The starting design is a 90-residue helical minibinder aimed at a periplasmic heavy metal sensor from Elstera.

Target sequence: MVSVAGNLFLGGLLVGSELRRPPKPPFGPPEMMIEQLATRLSAADQAVLNGVMAEVRERFRTSRATIERAKAATADILAQEPLDLARLRQSVIEIDAQMQTVGKGITDSLVGSAEKLSPEGRAFVADLLRRPPPLPPR

Starting binder: MSAASRLLLIFLRIELTYIAFSEELSDEGVREALFDIEILINNVKRRGEDADEPREAYDQLEDALDSGDEEGAREAIRRAADFIYDKLRQ

Co-folded model of the target and the binder:
Amino acid sequence: MVSVAGNLFLGGLLVGSELRRPPKPPFGPPEMMIEQLATRLSAADQAVLNGVMAEVRERFRTSRATIERAKAATADILAQEPLDLARLRQSVIEIDAQMQTVGKGITDSLVGSAEKLSPEGRAFVADLLRRPPPLPPR
Amino acid sequence: MSAASRLLLIFLRIELTYIAFSEELSDEGVREALFDIEILINNVKRRGEDADEPREAYDQLEDALDSGDEEGAREAIRRAADFIYDKLRQ
Repeated sequence: MVSVAGNLFLGGLLVGSELRRPPKPPFGPPEMMIEQLATRLSAADQAVLNGVMAEVRERFRTSRATIERAKAATADILAQEPLDLARLRQSVIEIDAQMQTVGKGITDSLVGSAEKLSPEGRAFVADLLRRPPPLPPR
Repeated sequence: MSAASRLLLIFLRIELTYIAFSEELSDEGVREALFDIEILINNVKRRGEDADEPREAYDQLEDALDSGDEEGAREAIRRAADFIYDKLRQ
């Protein structure tokens, strides 16, 4: 679970629960754009967006596992004697294809949740697409 | 850049920043960041853009993992996040 106890999707992201210690704010001061802007949304919109972030992190974790397995398969091909160049080429192509699908998963999660957002929630997402969030302080 | 790439970059930056600012940076956190930077490199290259900077950040992070250099790892991760910010503001 990426979200912290019923809070903002990026508030939860600020401090991923398994790595969390009470001490430092994970993204610096309150002017962190995404967290600060999300506090203006209703609790219902925040819950939807927190769910999107959790789904995206799980898709990312799954993609990492898949790509790691594909890389292991490529390593096995490289270790074979004689080296099968056609298999090697196909295995590298598969890795690249898997990397390309990561962005699609993010898009699918957001699109699948868009109907649950209020017009204000949808406008917030639209603003993220138009403008970069500010950098956190060091 | 496409909306899909923009969303990917936003998510990668959020995750990398979270990892870089965590109280303790585990080896698993570093490996998560390495994967994130690898995805970043792939996206940049697919768009025909120069990936030298995120490649250097990746190499720096890998070296930091191998040597147990926690502050070096955080610096490498912040370097990748800064690169993403610069891309997003273009």

The binder's helix 1 sets L7, L8, F11 and L12 against a largely hydrophobic face of the target's helices. Helix 2 lies alongside, mixing nonpolar contacts with salt bridges, while helix 4 and part of helix 1 meet the target's proline-rich tail, P132 to R138.

Every structure and outcome here is a computer prediction, untested by experiment. Each variant is compared with the parent sequence, meaning the best design up to that point.

## Variant 1: R6F

Problem: The binder's R6 rests against target L129 and hydrogen-bonds to its backbone. Does the binder attach better after R6F?

Solution: No, it is predicted to attach far less well, and no reliable pose emerges. Phenylalanine's side chain cannot donate a hydrogen bond, so the change probably removes an anchor.

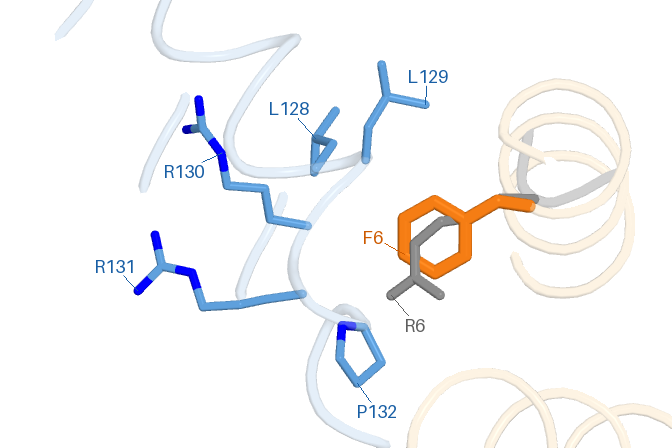
R6F laid onto the parent's pose near target L128, L129 and R130, with the old side chain gray, the new one orange and target residues blue. Dashes in these pictures mark polar contacts in a single prediction; the discussion ignores those that don't recur across predictions.

## Variant 2: E28L

Problem: On binder helix 2, E28 forms a salt bridge with target R64. What is the expected outcome of E28L?

Solution: Binding is likely impaired. The leucine finds no lasting partner, and the binder shifts. Its E32 picks up R64, but its Y85 leaves target P134. The replacement salt bridge apparently does not make up for the original.

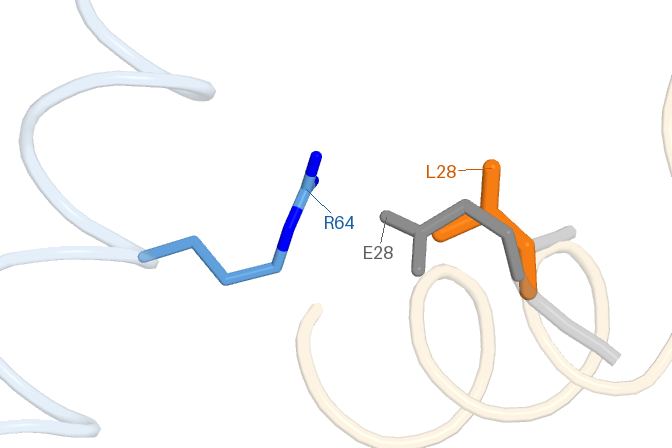
E28L beside target R64.

## Variant 3: A4P, R31W and Y85F

Problem: The binder's A4 grazes target T107, its R31 grazes R64, and its Y85 lies against P132 and P134. Do A4P, R31W and Y85F together help or hurt?

Solution: They hurt, by prediction. P4 settles against target T107, but W31 has no stable contact and F85 only brushes the tail. The binder moves, gaining a salt bridge from R46 to target D96 and losing the one from E28 to target R64. No single change can be blamed.

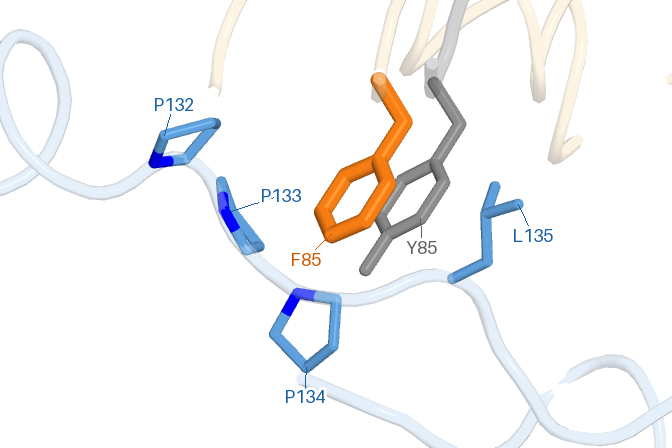
Y85F beside target P132, P133, P134 and L135.

## Variant 4: E23R

Problem: E23 sits in a binder loop, with no consistent target contact. What is the predicted effect of E23R?

Solution: Neutral. The arginine finds no partner either, though the pose moves and binder Y85 slips off target P134. Charge probably matters little at this unengaged position, and the parent sequence stays.

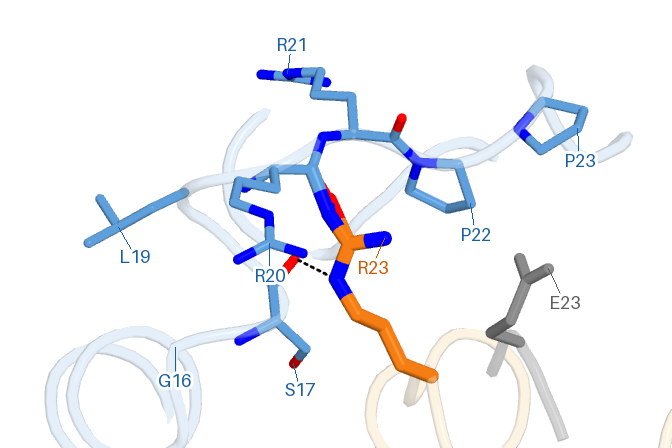
E23R with target R20, R21, P22 and P23.

## Variant 5: L88N

Problem: Near the end of binder helix 4, L88 leans on target P132. Will the L88N variant bind worse?

Solution: Yes, it is predicted to. Asparagine still reaches P132, but the binder shifts and its R78 no longer lies against target R138. A polar amide is plausibly a poorer match than leucine for proline's nonpolar ring.

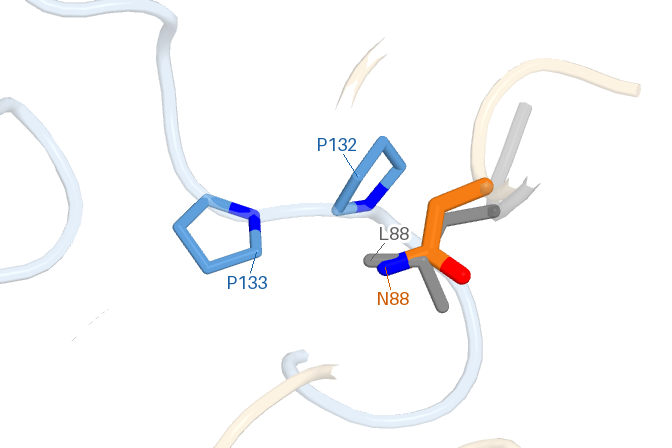
L88N beside target P132 and P133.

## Variant 6: I14W

Problem: The binder's I14, in helix 1, touches F27 in a target loop. What does I14W do to affinity?

Solution: It leaves predicted affinity about where it was. Tryptophan keeps F27, adds target P30, M33 and L37, and hydrogen-bonds to the backbone of G28. The binder repositions, however, and its F11 loses target I106. Gains and losses may cancel, and the change is not kept.

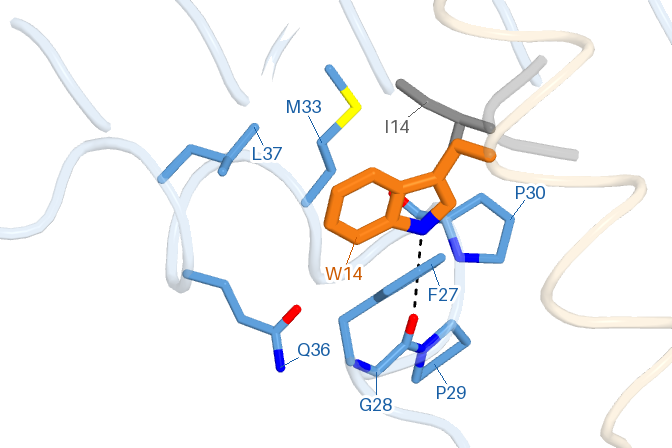
I14W among target F27, G28, P30, M33 and L37.

## Variant 7: F11L, F21Y and I39S

Problem: The binder's F11 nestles among target M53, V56, R57, F60 and I106. Its F21 touches P136, and its I39 meets M99 and V102. Does it attach better with F11L, F21Y and I39S?

Solution: No, predicted attachment is much poorer, with no dependable pose. Shrinking F11 and making I39 small and polar could both undermine hydrophobic packing, but this variant cannot separate the three changes.

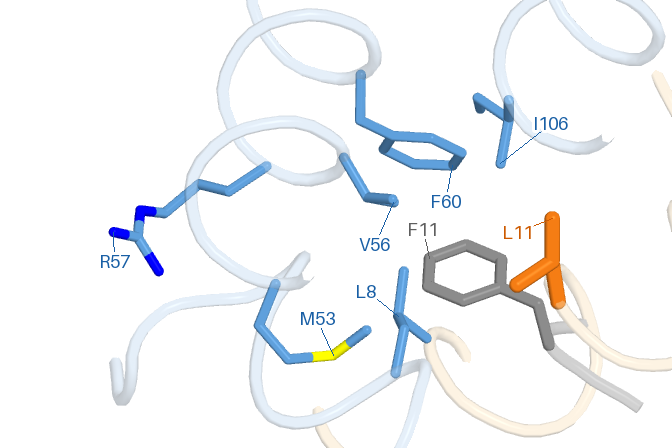
F11L among target M53, V56, R57, F60 and I106.

## Variant 8: L8W

Problem: L8 on binder helix 1 fits against target G103 and I106. What outcome should we expect from L8W?

Solution: Binding is likely to be severely impaired. Tryptophan keeps I106 but loses G103, and the shifted binder brings F11 onto target L110. Glycine lets a neighboring helix approach closely, so the bulky ring probably disrupts a tight fit.

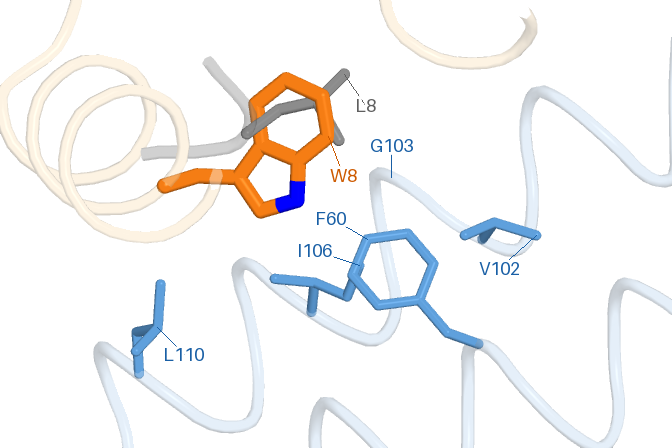
L8W near target F60, G103, I106 and L110.

## Variant 9: F11D

Problem: The binder's F11 occupies the pocket lined by target M53, V56, R57, F60 and I106. Does F11D help or hurt?

Solution: It hurts badly in the prediction, which finds no convincing pose. Despite the nearby target R57, aspartate would put a charge in mostly nonpolar surroundings and leave space unfilled. Together with variant 7, this suggests the pocket prefers a large hydrophobic side chain.

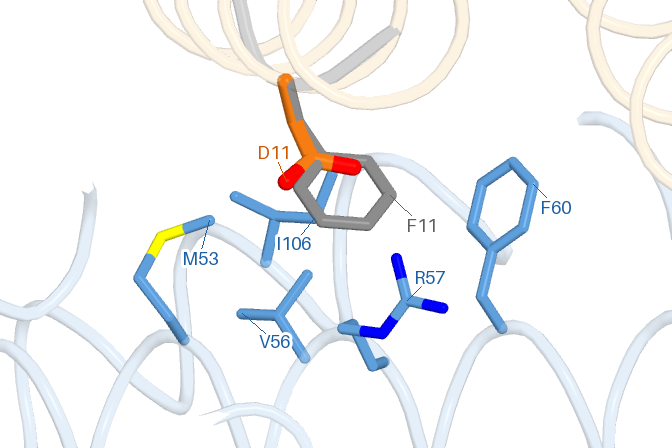
F11D laid onto the parent's pose among target M53, V56, R57, F60 and I106.

## Variant 10: I14A, E28Q and L88Y

Problem: The binder's I14 contacts target F27, its E28 pairs with R64, and its L88 rests on P132. What is the predicted effect of I14A, E28Q and L88Y?

Solution: Strongly negative, and the binder cannot be placed with confidence. Alanine offers less surface, glutamine lacks the charge for a salt bridge, and tyrosine adds bulk. Any of these could contribute.

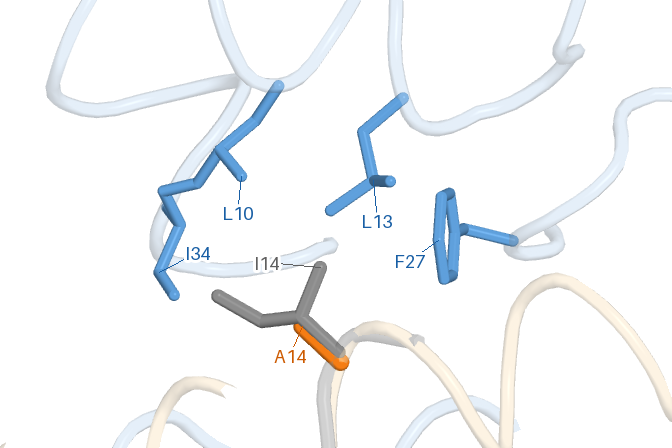
I14A laid onto the parent's pose near target F27 and I34.

## Variant 11: R13Y

Problem: From binder helix 1, R13 hydrogen-bonds to the backbone of target P133 and P134 and lies against L135. Will the R13Y variant bind worse?

Solution: No, it is predicted to bind better, and it becomes the parent sequence. Tyrosine only skims target P133 through P136. Binder R89 takes over target P132 from L88, while binder Y85 loses target P134. Aromatic rings often suit prolines, but these light contacts do not explain the gain.

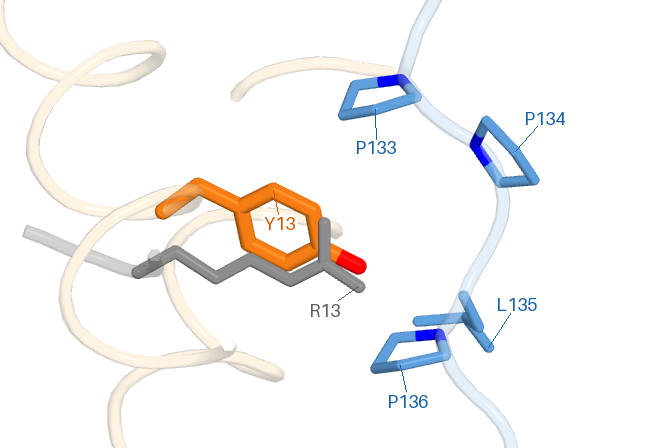
R13Y alongside target P133, P134, L135 and P136.

## Variant 12: E32D

Problem: E32 on binder helix 2 only just reaches target R64. What does E32D do to affinity?

Solution: It reduces predicted affinity, even though aspartate forms a salt bridge with R64. The pose shifts, perhaps to accommodate the shorter side chain. Aspartate is also less favorable in helices than glutamate, though the contacts leave the cause open.

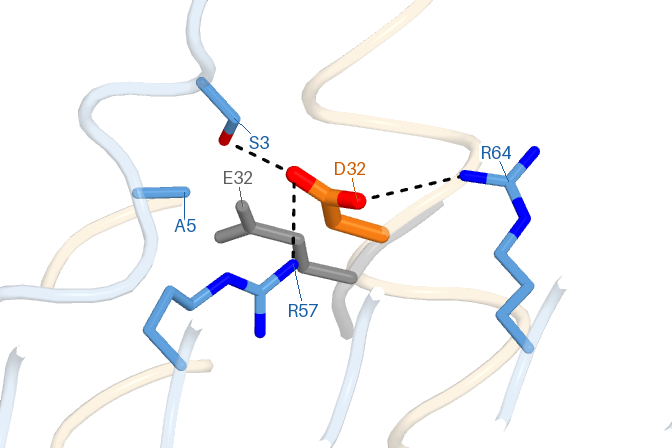
E32D with target R57 and R64.

## Variant 13: A4L, I14L and R31Q

Problem: In the current parent sequence, binder I14 sits against target M33 and L37, while binder A4 and R31 graze target T107 and R64, respectively. Do A4L, I14L and R31Q improve attachment?

Solution: No, the binder is predicted to attach less well. L4 and Q31 remain marginal contacts, and L14 keeps target M33 but loses L37. That loss may matter, although I14L is not tested alone.

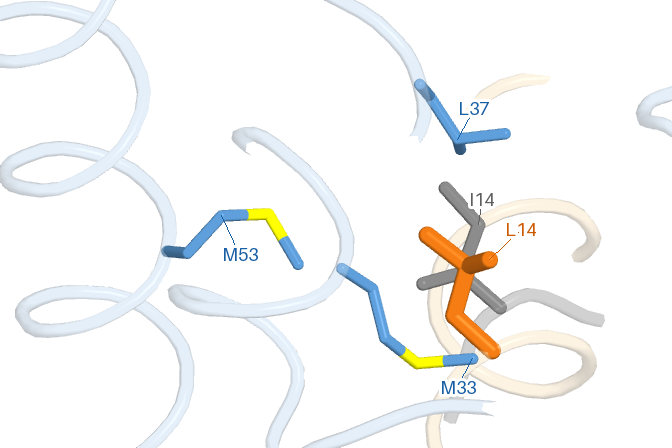
I14L near target M33, L37 and M53.

## Variant 14: N42H

Problem: The binder's N42, in helix 2, touches target M99. What is the expected outcome of N42H?

Solution: Binding is likely comparable to that of the parent sequence, which stays. Histidine keeps M99, adds target Q100 and hydrogen-bonds to D96. These polar partners may already be well served by water, leaving little net gain.

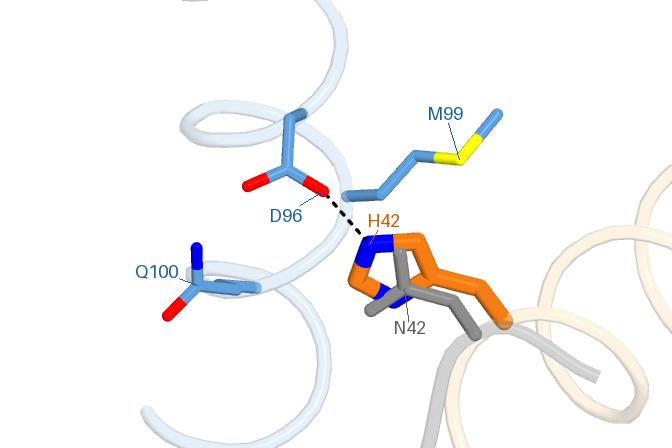
N42H beside target D96, M99 and Q100.

## Variant 15: L7I

Problem: L7 on binder helix 1 presses against target L110 and L129. Does L7I help or hurt?

Solution: It hurts predicted binding. Isoleucine keeps both partners, but the binder moves and its L8 loses target I106. New hydrogen bonds, from binder N42 to target D96 and from binder Y85 to the backbone of target P133, do not compensate. Isoleucine branches closer to the backbone, which may disturb the seating of helix 1.

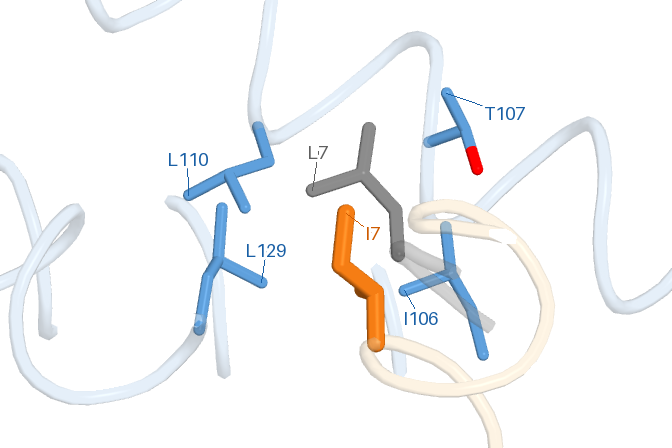
L7I among target I106, T107, L110 and L129.

## Variant 16: E23P

Problem: The binder's loop residue E23 has no regular partner on the target. What is the predicted effect of E23P?

Solution: Neutral. Proline also makes no lasting contact, although binder Y85 regains target P134 and hydrogen-bonds to the backbone of P133. As with E23R, the position seems tolerant, and the change is not kept.

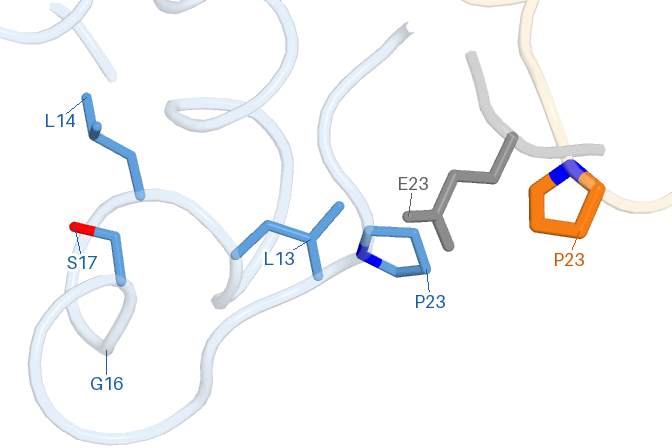
E23P with target L13, L14, S17 and P23.

## Variant 17: Y18L, F21W and F35W

Problem: The binder's Y18 touches target M33, its F21 brushes P137 and R138, and its F35 lies across F60, S63, R64 and I67. Will Y18L, F21W and F35W make it bind worse?

Solution: Yes, far worse by prediction. W35 keeps its partners, adds target M99 and hydrogen-bonds to the backbone of F60. But L18 now meets target F9 and G12, and W21 trades the tail for target K24, P25 and G28. The rearrangement suggests a disturbed fit, with no single change identifiable as the cause.

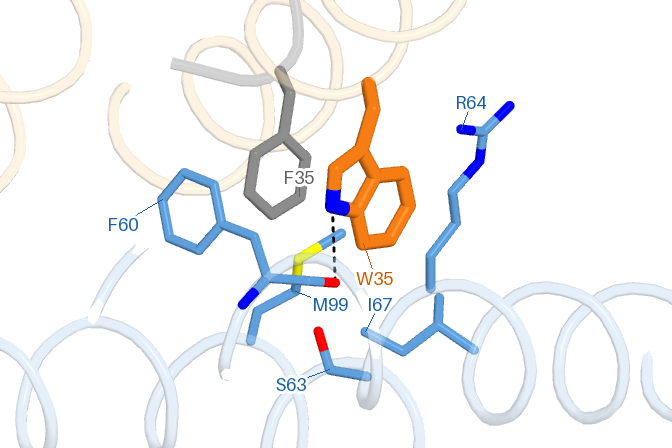
F35W among target F60, S63, R64, I67 and M99.

## Variant 18: I10T, F21Y and N42H

Problem: The binder's I10 rests on target L128, its F21 lightly touches P137 and R138, and its N42 meets M99. What do I10T, F21Y and N42H do to affinity?

Solution: They raise predicted affinity, and all are kept. T10 contacts target L128 and L129. Y21 lies against target M32 and P136 and hydrogen-bonds to the P136 backbone, while H42 again bonds to target D96. In the shifted pose, binder Y13 also hydrogen-bonds to the backbone of target P133.

A closer hold on the tail may explain the gain. N42H alone was neutral, which points toward the other changes or the combination, without singling one out.

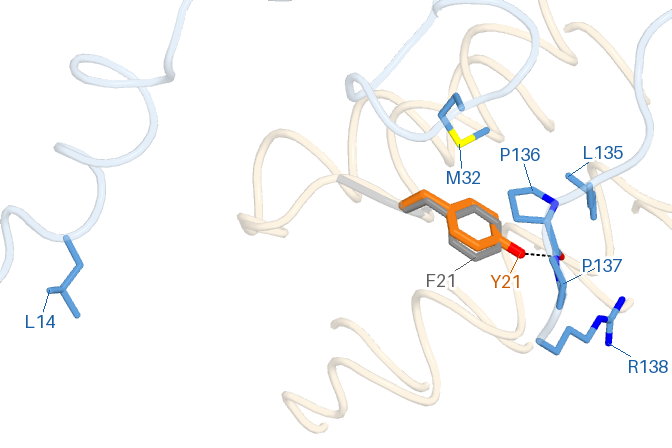
F21Y beside target M32, L135, P136 and P137.

## What this target wants

The best design is variant 18, carrying I10T, R13Y, F21Y and N42H. It is predicted to bind far better than the start, with a confidently modelled interface.

Final binder: MSAASRLLLTFLYIELTYIAYSEELSDEGVREALFDIEILIHNVKRRGEDADEPREAYDQLEDALDSGDEEGAREAIRRAADFIYDKLRQ

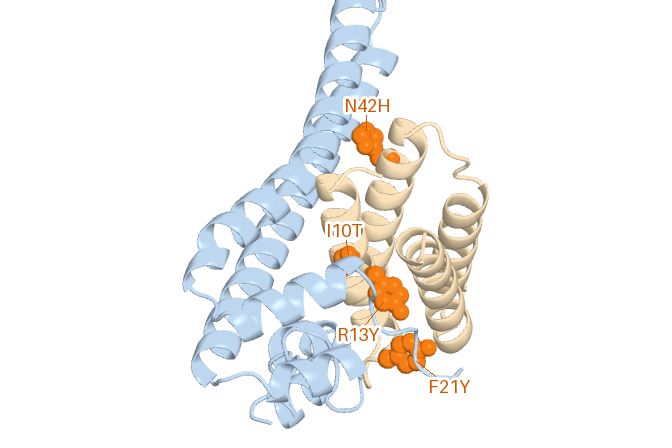
The whole final complex, with the target pale blue, the binder pale orange and side chains that differ from the start as orange spheres.

The predictions favor a closely fitted hydrophobic center on binder helix 1: a large ring at F11 for the pocket around target F60, and leucines at positions 7 and 8. On helix 2, F35 and I39 extend this surface, though neither is changed alone. Around the edges, they favor binder R6 for the backbone of target L129, an acidic E28 for target R64, and a nonpolar L88 for target P132.

Along the target's proline-rich tail, the favored design places tyrosines at binder positions 13 and 21, combining ring packing with backbone hydrogen bonds. Only Y13 has support as a single change. Binder position 23 tolerates very different side chains, and positions 14 and 42 accept larger ones without a predicted gain.

The predictions argue against charge at binder position 11, extra bulk at 8, branching near the backbone at 7 and a shorter acid at 32. They also discourage chasing contacts for their own sake: on this target, an added salt bridge or hydrogen bond often brings no predicted benefit.